# Nanobody variants against a bacterial WYL domain-containing protein

The target, a bacterial WYL domain-containing protein: MADTYEIIANAIRNKQQIIATYDGHERELCPHSLGTKNGTLQCLFYQFGGYSSKGKIEPGSSNNWRCLSLSKLSNVKTRDGNWYTAYNHSRPNSCIDNVEIEVTS

The starting nanobody, numbered sequentially like the target: DVQLVESGGGLVQPGGSLRLSCAASESDFEFMLLAWYRQGPGEQRELVAVIRYDGSTKYADSVKGRFTISRDNAKNMVYLLMSNLRPEDTAVYYCNRYKGGPWGQGTQVTVSS

The predicted pose of the binder on its target:
């Protein structure tokens, strides 16, 4: 649990990928913003691979943003690789209301 | 929704001690940042202490060295141990997620001789 936060925080600082399970799906993710929403730990990810309840992941799509609760992440690992994102205007603004760590451009 | 219920308030003499308790009913409690706030008569609610998911803490200057916030993730509890109490500590004390809401009923602490 505390390890999950620090793993993601370090991945943001180093622009590393995150591989994790969420809602029964293995996901390939690029963490963008880590903090809280209404006092509970959450992270904004860009999902570039794996599956979700929304179906197959199309690389580069603006539909790949994921607001995930740290409490529901499991098997969290970092991986070096390309950093993936979408156009800024597609980035949701409701995921994090108290930003603690955010990726630099 | 997270529900946080405060208890442990009461009447205490100056220089005395009191421990407040806060019970949470939510299963992801260990992923929450938790705080105590207080509101004195005619005053705005102010932050007293914060405890993060990893147990690290922060205190308002007015209570440093006198108050201790702690958490028990196994019991979904947050505590505020108040020592060397002063009349200006008189307030309704609220437990909440840090920068979250909504507010509970709070618990009254009255410091009077």
């Amino acid at each position: 649990m505390a390890d999950t936060y620090e793993i993601i925080a370090n991945a943001i600082r180093n622009k590393q990928q995150i591989i994790a399970t969420y809602d029964g799906h293995e996901r390939e993710l690029c963490p963008h913003s880590l903090g809280t929403k209404n006092g509970t730990l959450q992270c904004l990810f860009y999902q570039f691979g794996g599956y979700s309840s929304k179906g197959k992941i199309e690389p580069g799509s603006s539909n790949n943003w994921r607001c995930l609760s740290l409490s529901k992440l499991s098997n969290v690992k970092t991986r070096d690789g390309n950093w993936y994102t979408a156009y800024n205007h597609s980035r949701p603004n409701s995921c994090i209301d108290n930003v603690e760590i955010e990726v630099t451009s | 929704d997270v529900q946080l219920v405060e208890s442990g308030g009461g009447l205490v003499q100056p220089g005395g001690s009191l421990r407040l308790s806060c019970a949470a009913s939510e299963s992801d409690f260990e992923f929450m940042l938790l705080a105590w706030y207080r509101q004195g008569p005619g005053e705005q609610r102010e932050l007293v202490a914060v405890i993060r998911y990893d147990g690290s803490t922060k205190y308002a200057d007015s209570v440093k060295g006198r108050f201790t916030i702690s958490r028990d993730n196994a019991k979904n509890m947050v505590y505020l141990l108040m020592s060397n109490l002063r009349p200006e500590d008189t307030a309704v004390y609220y437990c909440n997620r840090y920068k979250g809401g909504p507010w509970g009923q709070g618990t009254q602490v009255t410091v009077s001789s």

All structures and binding effects described here come from computation, not from experiment.

## The CDR2 tyrosine and the CDR3 glycines

The first variant combines Y53M in the nanobody's CDR2 with G101Q in CDR3, and it ranks far lower than the starting design. In this parent (the best design so far), Y53 lies against target M1, A2, Y5 and L41 and hydrogen-bonds to E6, while the backbone of G101 bonds to target N38. Methionine lacks both ring and hydroxyl, and glutamine restricts the backbone more than glycine does. Either could matter, but the variant has no dependable pose to examine.

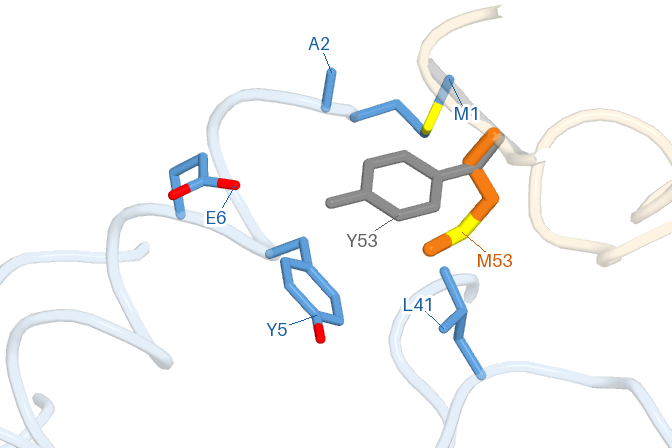
Y53M overlaid on the parent's pose near target M1, A2, Y5, E6 and L41, with the old side chain gray, the new one orange and target residues blue. Here and below, any dashes link polar atoms that lie close in one sampled model; the description keeps to bonds found in a majority of the models.

For E30D with G101T, the predicted effect is negative. The nanobody's E30, in CDR1, rests on target M1, and aspartate keeps its charge with a shorter reach. Threonine adds a branch where G101 meets target N38. The binding mode becomes uncertain, and the two effects cannot be separated.

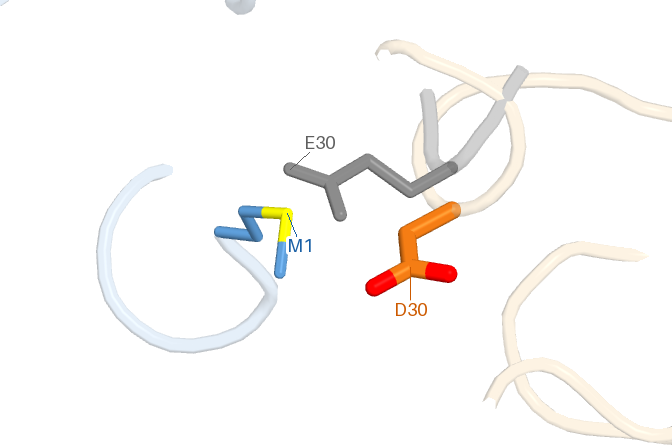
E30D beside target M1.

G101I on its own ranks lower, again without a reliable pose. Glycine can adopt backbone angles that a branched residue disfavors, so the parent's hydrogen bond to target N38 may depend on that freedom.

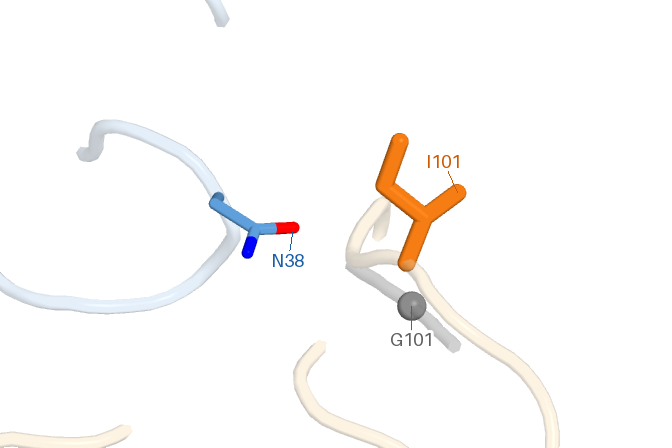
G101I beside target N38.

## CDR1 and CDR3 at the target's 36–41 segment

L33Y together with Y98Q has a strongly negative predicted effect. In the parent, L33 sits against target T36 and L41 and makes a backbone hydrogen bond with G39, which the nanobody's Y98 only grazes. The variant adds a hydroxyl-bearing ring at one site and removes one at the other. It cannot be placed with confidence, so the responsible mutation is unknown.

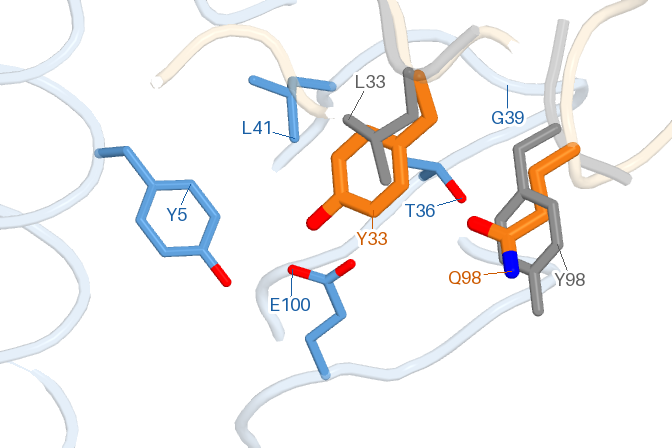
L33Y and Y98Q overlaid on the parent's pose, with target Y5, T36, G39, L41 and E100.

The CDR3 mutation G100E ranks far below the parent. The original glycine hardly meets target N38, so lost contact explains little, and the new pose is unresolved. Glutamate may constrain the loop or bring an unwelcome charge toward target D97.

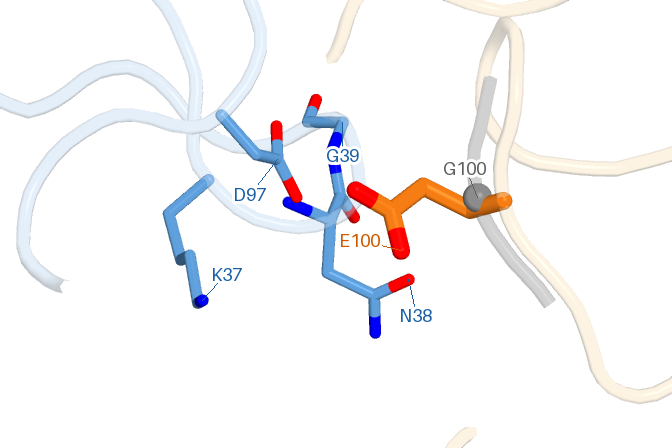
G100E overlaid on the parent's pose, with target K37, N38, G39 and D97.

Pairing Y53F with G100Q gives a negative predicted effect and an uncertain pose. Phenylalanine keeps the ring but lacks the hydroxyl for bonding to target E6. Glutamine also replaces a flexible glycine beside target N38, so this variant does not measure the hydroxyl's value.

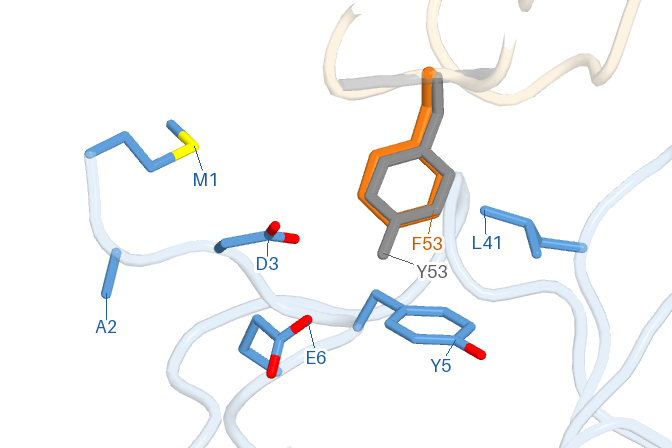
Y53F among target M1, A2, D3, Y5, E6 and L41.

## The nonpolar surface around target L41

F31N ranks much lower. The parent's F31, in CDR1, covers target M1, L41, L70 and S71, and its backbone hydrogen-bonds to L41. Asparagine is small and polar, a poor match for this largely greasy patch, which probably explains why no convincing complex emerges.

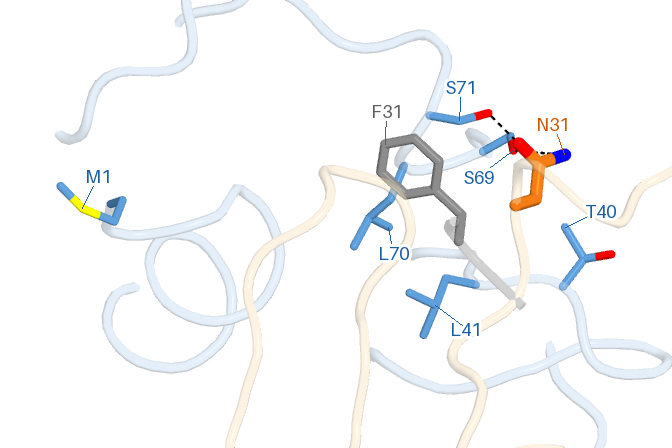
F31N with target M1, T40, L41, S69, L70 and S71.

With L33I and Y53W, the predicted effect is negative. Both of the parent's residues touch target L41. Isoleucine moves the branch closer to the backbone and tryptophan enlarges the ring, so either could spoil the fit despite being hydrophobic. The pose is too doubtful to tell which.

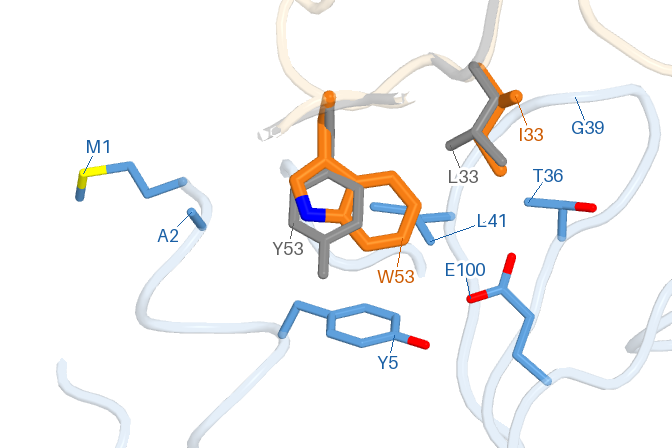
L33I and Y53W with target M1, A2, Y5, T36, G39, L41 and E100.

L33F ranks higher and becomes the new parent. Phenylalanine keeps leucine's contacts with target T36 and L41 and the backbone bond to G39, and it also reaches target E100. The larger ring appears to fill the space more completely, enough to outweigh the loss of a hydrogen bond from the nanobody's R97 to target T40.

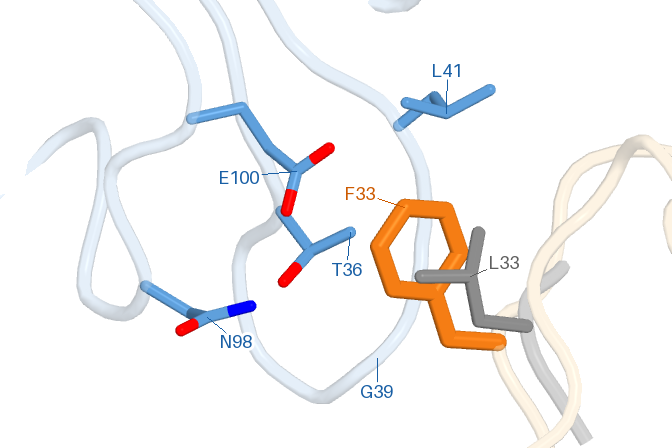
L33F with target T36, G39, L41, N98 and E100.

On this parent, Y53H has a strongly negative predicted effect. The tyrosine here lies against target A2, Y5 and L41, whereas the histidine variant has no trustworthy pose. A smaller, more polar ring may give too little packing in this background.

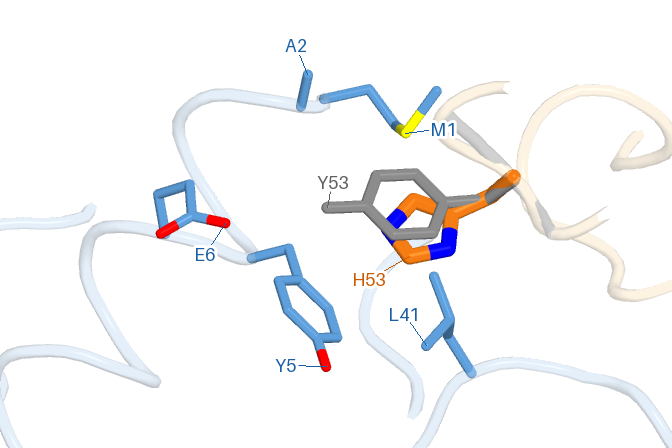
Y53H overlaid on the parent's pose, with target M1, A2, Y5, E6 and L41.

## Around target E100 and Y5

F33D ranks far lower, and its placement is unreliable. Aspartate removes the ring that covers target T36, L41 and E100. It would also put a negative charge beside a leucine and a glutamate, so poor packing and repulsion are both plausible causes.

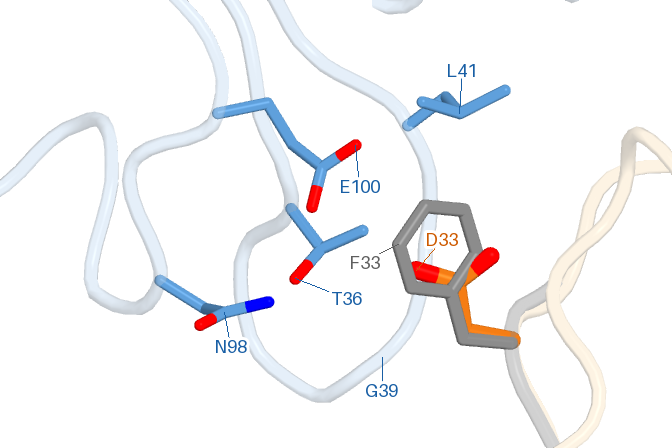
F33D overlaid on the parent's pose, with target T36, G39, L41, N98 and E100.

The predicted effect of R52A in CDR2 is also strongly negative. The parent's arginine forms a salt bridge with target E100, which alanine cannot do. With nothing to replace it, the model finds no firm binding mode, suggesting that this glutamate needs a positive partner.

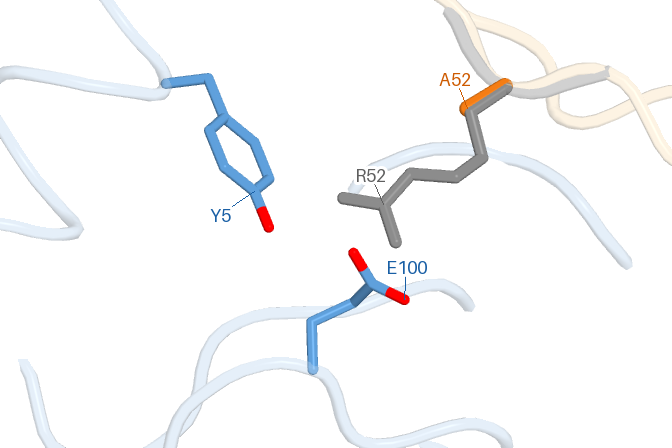
R52A overlaid on the parent's pose, with target Y5 and E100.

Y53V ranks far below the parent. Valine still touches target Y5 and L41 but no longer reaches A2, and the nanobody's G101 loses its backbone bond to target N38. A short side chain here may loosen the fit well beyond its own site.

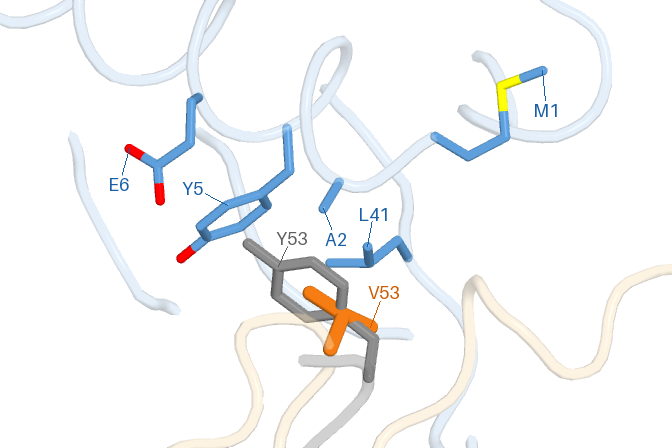
Y53V with target M1, A2, Y5, E6 and L41.

## CDR3 beside target N38 and N98

Y98W with G100A ranks about level with the parent, which is retained. Where tyrosine only brushed target G39 and N98, tryptophan settles against N98 and makes a backbone bond with G39. Alanine, like glycine, scarcely touches target N38. The nanobody's G101 loses its bond to N38, so gains and losses may cancel.

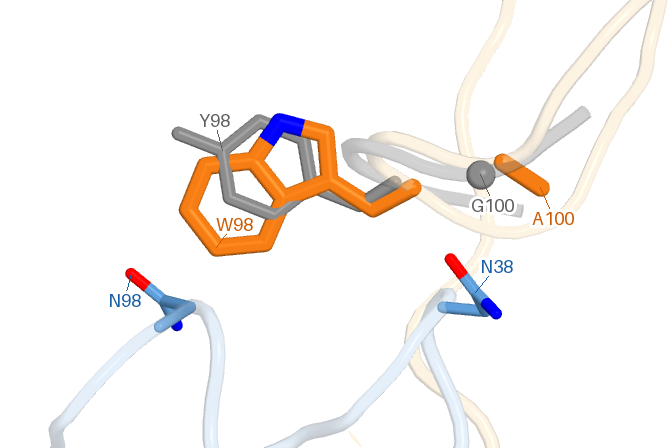
Y98W and G100A with target N38 and N98.

## The CDR1 and CDR2 side chains together

For F31Y with Y53H, the predicted effect is positive, and both mutations are carried forward. Y31 keeps the contacts with target M1, L70 and S71 and the backbone bond to L41. It also packs against L41, which F31 had stopped doing in this parent. H53 touches target Y5 and L41 but gives up A2.

Y53H alone ranked far lower on the same parent, so F31Y is what makes histidine workable. No hydrogen bond is seen for the new hydroxyl, and better coverage of target L41 is only a possible explanation. A mutation's effect can depend heavily on the rest of the interface.

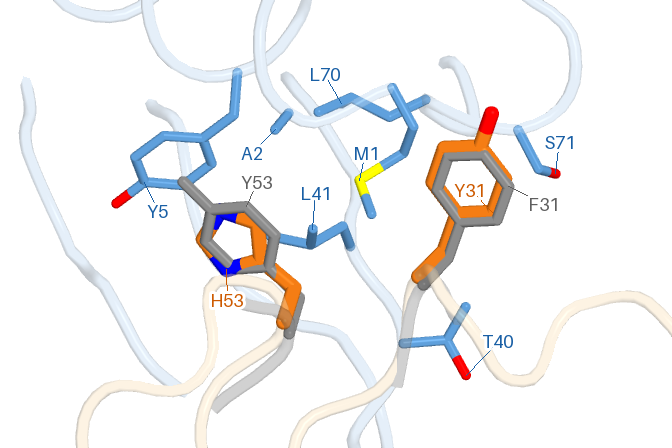
F31Y and Y53H with target M1, A2, Y5, T40, L41, L70 and S71.

R52T plus S56R ranks higher and becomes the parent. T52 makes no lasting contact, but R56, replacing a serine that made none either, takes over the salt bridge to target E100. Read alongside R52A, this suggests that the charge pair matters more than which position supplies the arginine.

CDR3 changes too. Its R97 regains the hydrogen bond to target T40, Y98 makes a backbone bond with G39, and K99 trades packing against N98 for a bond to the backbone of D97. The improvement belongs to the two mutations jointly.

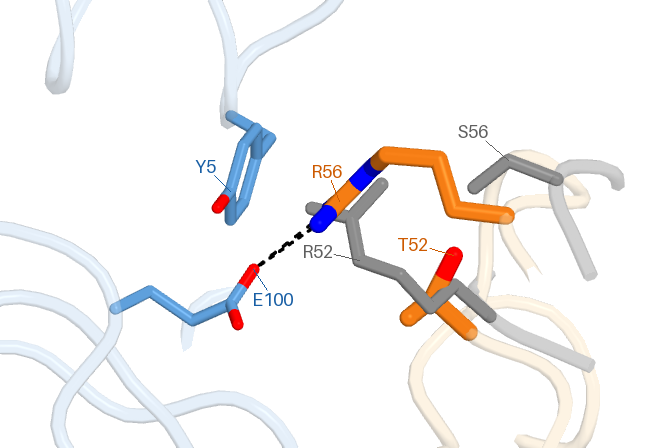
R52T and S56R with target Y5 and E100.

## Position 31 at target L70 and S71

Y31F with F33D has a strongly negative predicted effect and yields no credible pose. The first mutation removes a hydroxyl from the ring lying on target L41, L70 and S71. The second strips away the ring over target T36, L41 and E100. F33D was very damaging alone, so little can be learned here about Y31F.

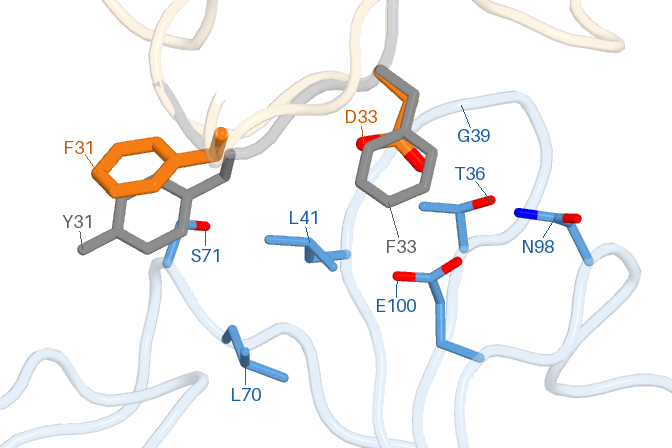
Y31F and F33D overlaid on the parent's pose, with target T36, G39, L41, L70, S71, N98 and E100.

Combining Y31T with Y98W ranks much lower, and the pose is indeterminate. Threonine is probably too short to span target L41, L70 and S71. Tryptophan alters the residue that meets target G39 and N98, but it was tolerated in an earlier pair, making Y31T the likelier cause.

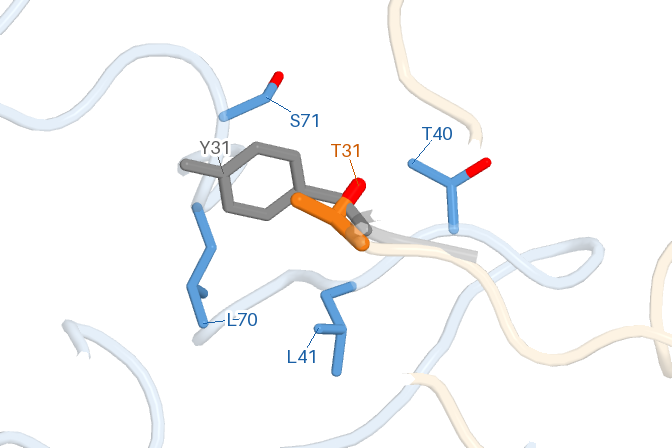
Y31T overlaid on the parent's pose, with target T40, L41, L70 and S71.

Y31F with G100I ranks far lower. F31 retains target L70, S71 and the backbone bond to L41, but loses its packing on L41. I100 presses against target N38, which glycine only skimmed. Meanwhile, the nanobody's R97 stops packing against N38, Y98 leaves N98, and K99 loses its bond to D97. Isoleucine may displace CDR3, although the missing hydroxyl could also contribute.

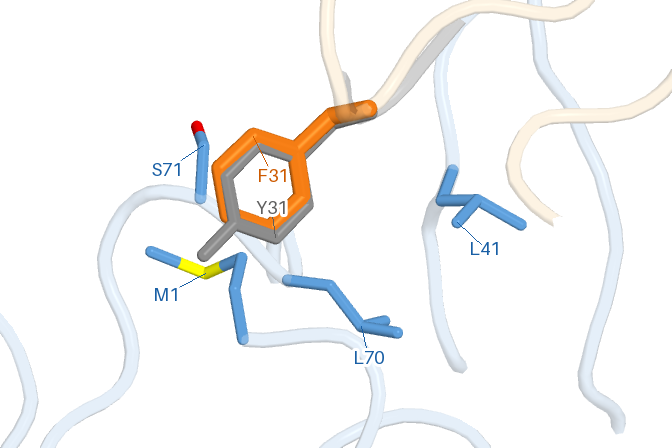
Y31F with target M1, L41, L70 and S71.

## What the target asks of a binder

The best design carries F31Y, L33F, R52T, Y53H and S56R. It ranks far above the start, and its predicted interface is confident.

Its sequence: DVQLVESGGGLVQPGGSLRLSCAASESDFEYMFLAWYRQGPGEQRELVAVITHDGRTKYADSVKGRFTISRDNAKNMVYLLMSNLRPEDTAVYYCNRYKGGPWGQGTQVTVSS

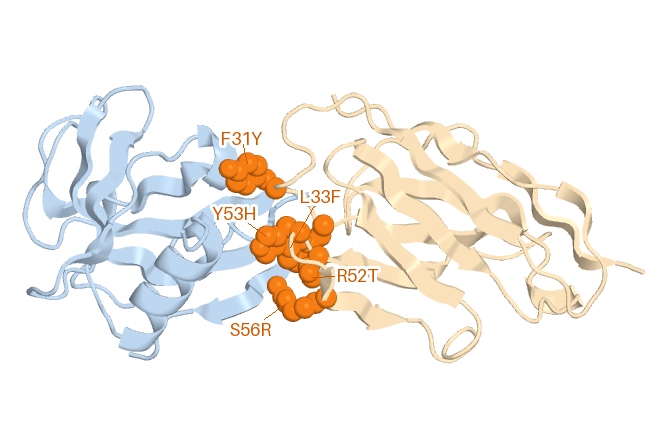
The final complex, with the target pale blue, the nanobody pale orange and side chains that differ from the start as orange spheres.

The predictions favor rings gathered around target L41. Nanobody position 31 does best with tyrosine, reaching target L70 and S71, and position 33 with phenylalanine, covering T36 and E100. Position 53 faces target Y5 and suits tyrosine, or histidine when Y31 is present. Target E100 calls for an arginine, supplied from position 52 or, in the best design, from 56 alongside T52.

Hydrogen bonds complete the modelled interface. The nanobody's backbone at 31, 33 and 98 pairs with target L41 and G39, while R97 bonds to N38 and T40, K99 to D97, and D28 to S71. The nanobody's D54 sits near the like-charged target E6, a possible weakness that remains untested.

The predictions argue against small polar residues at 31, aspartate at 33, valine at 53, and leaving target E100 without a positive partner. They also favor keeping nanobody positions 100 and 101 small, with glycine the safest choice.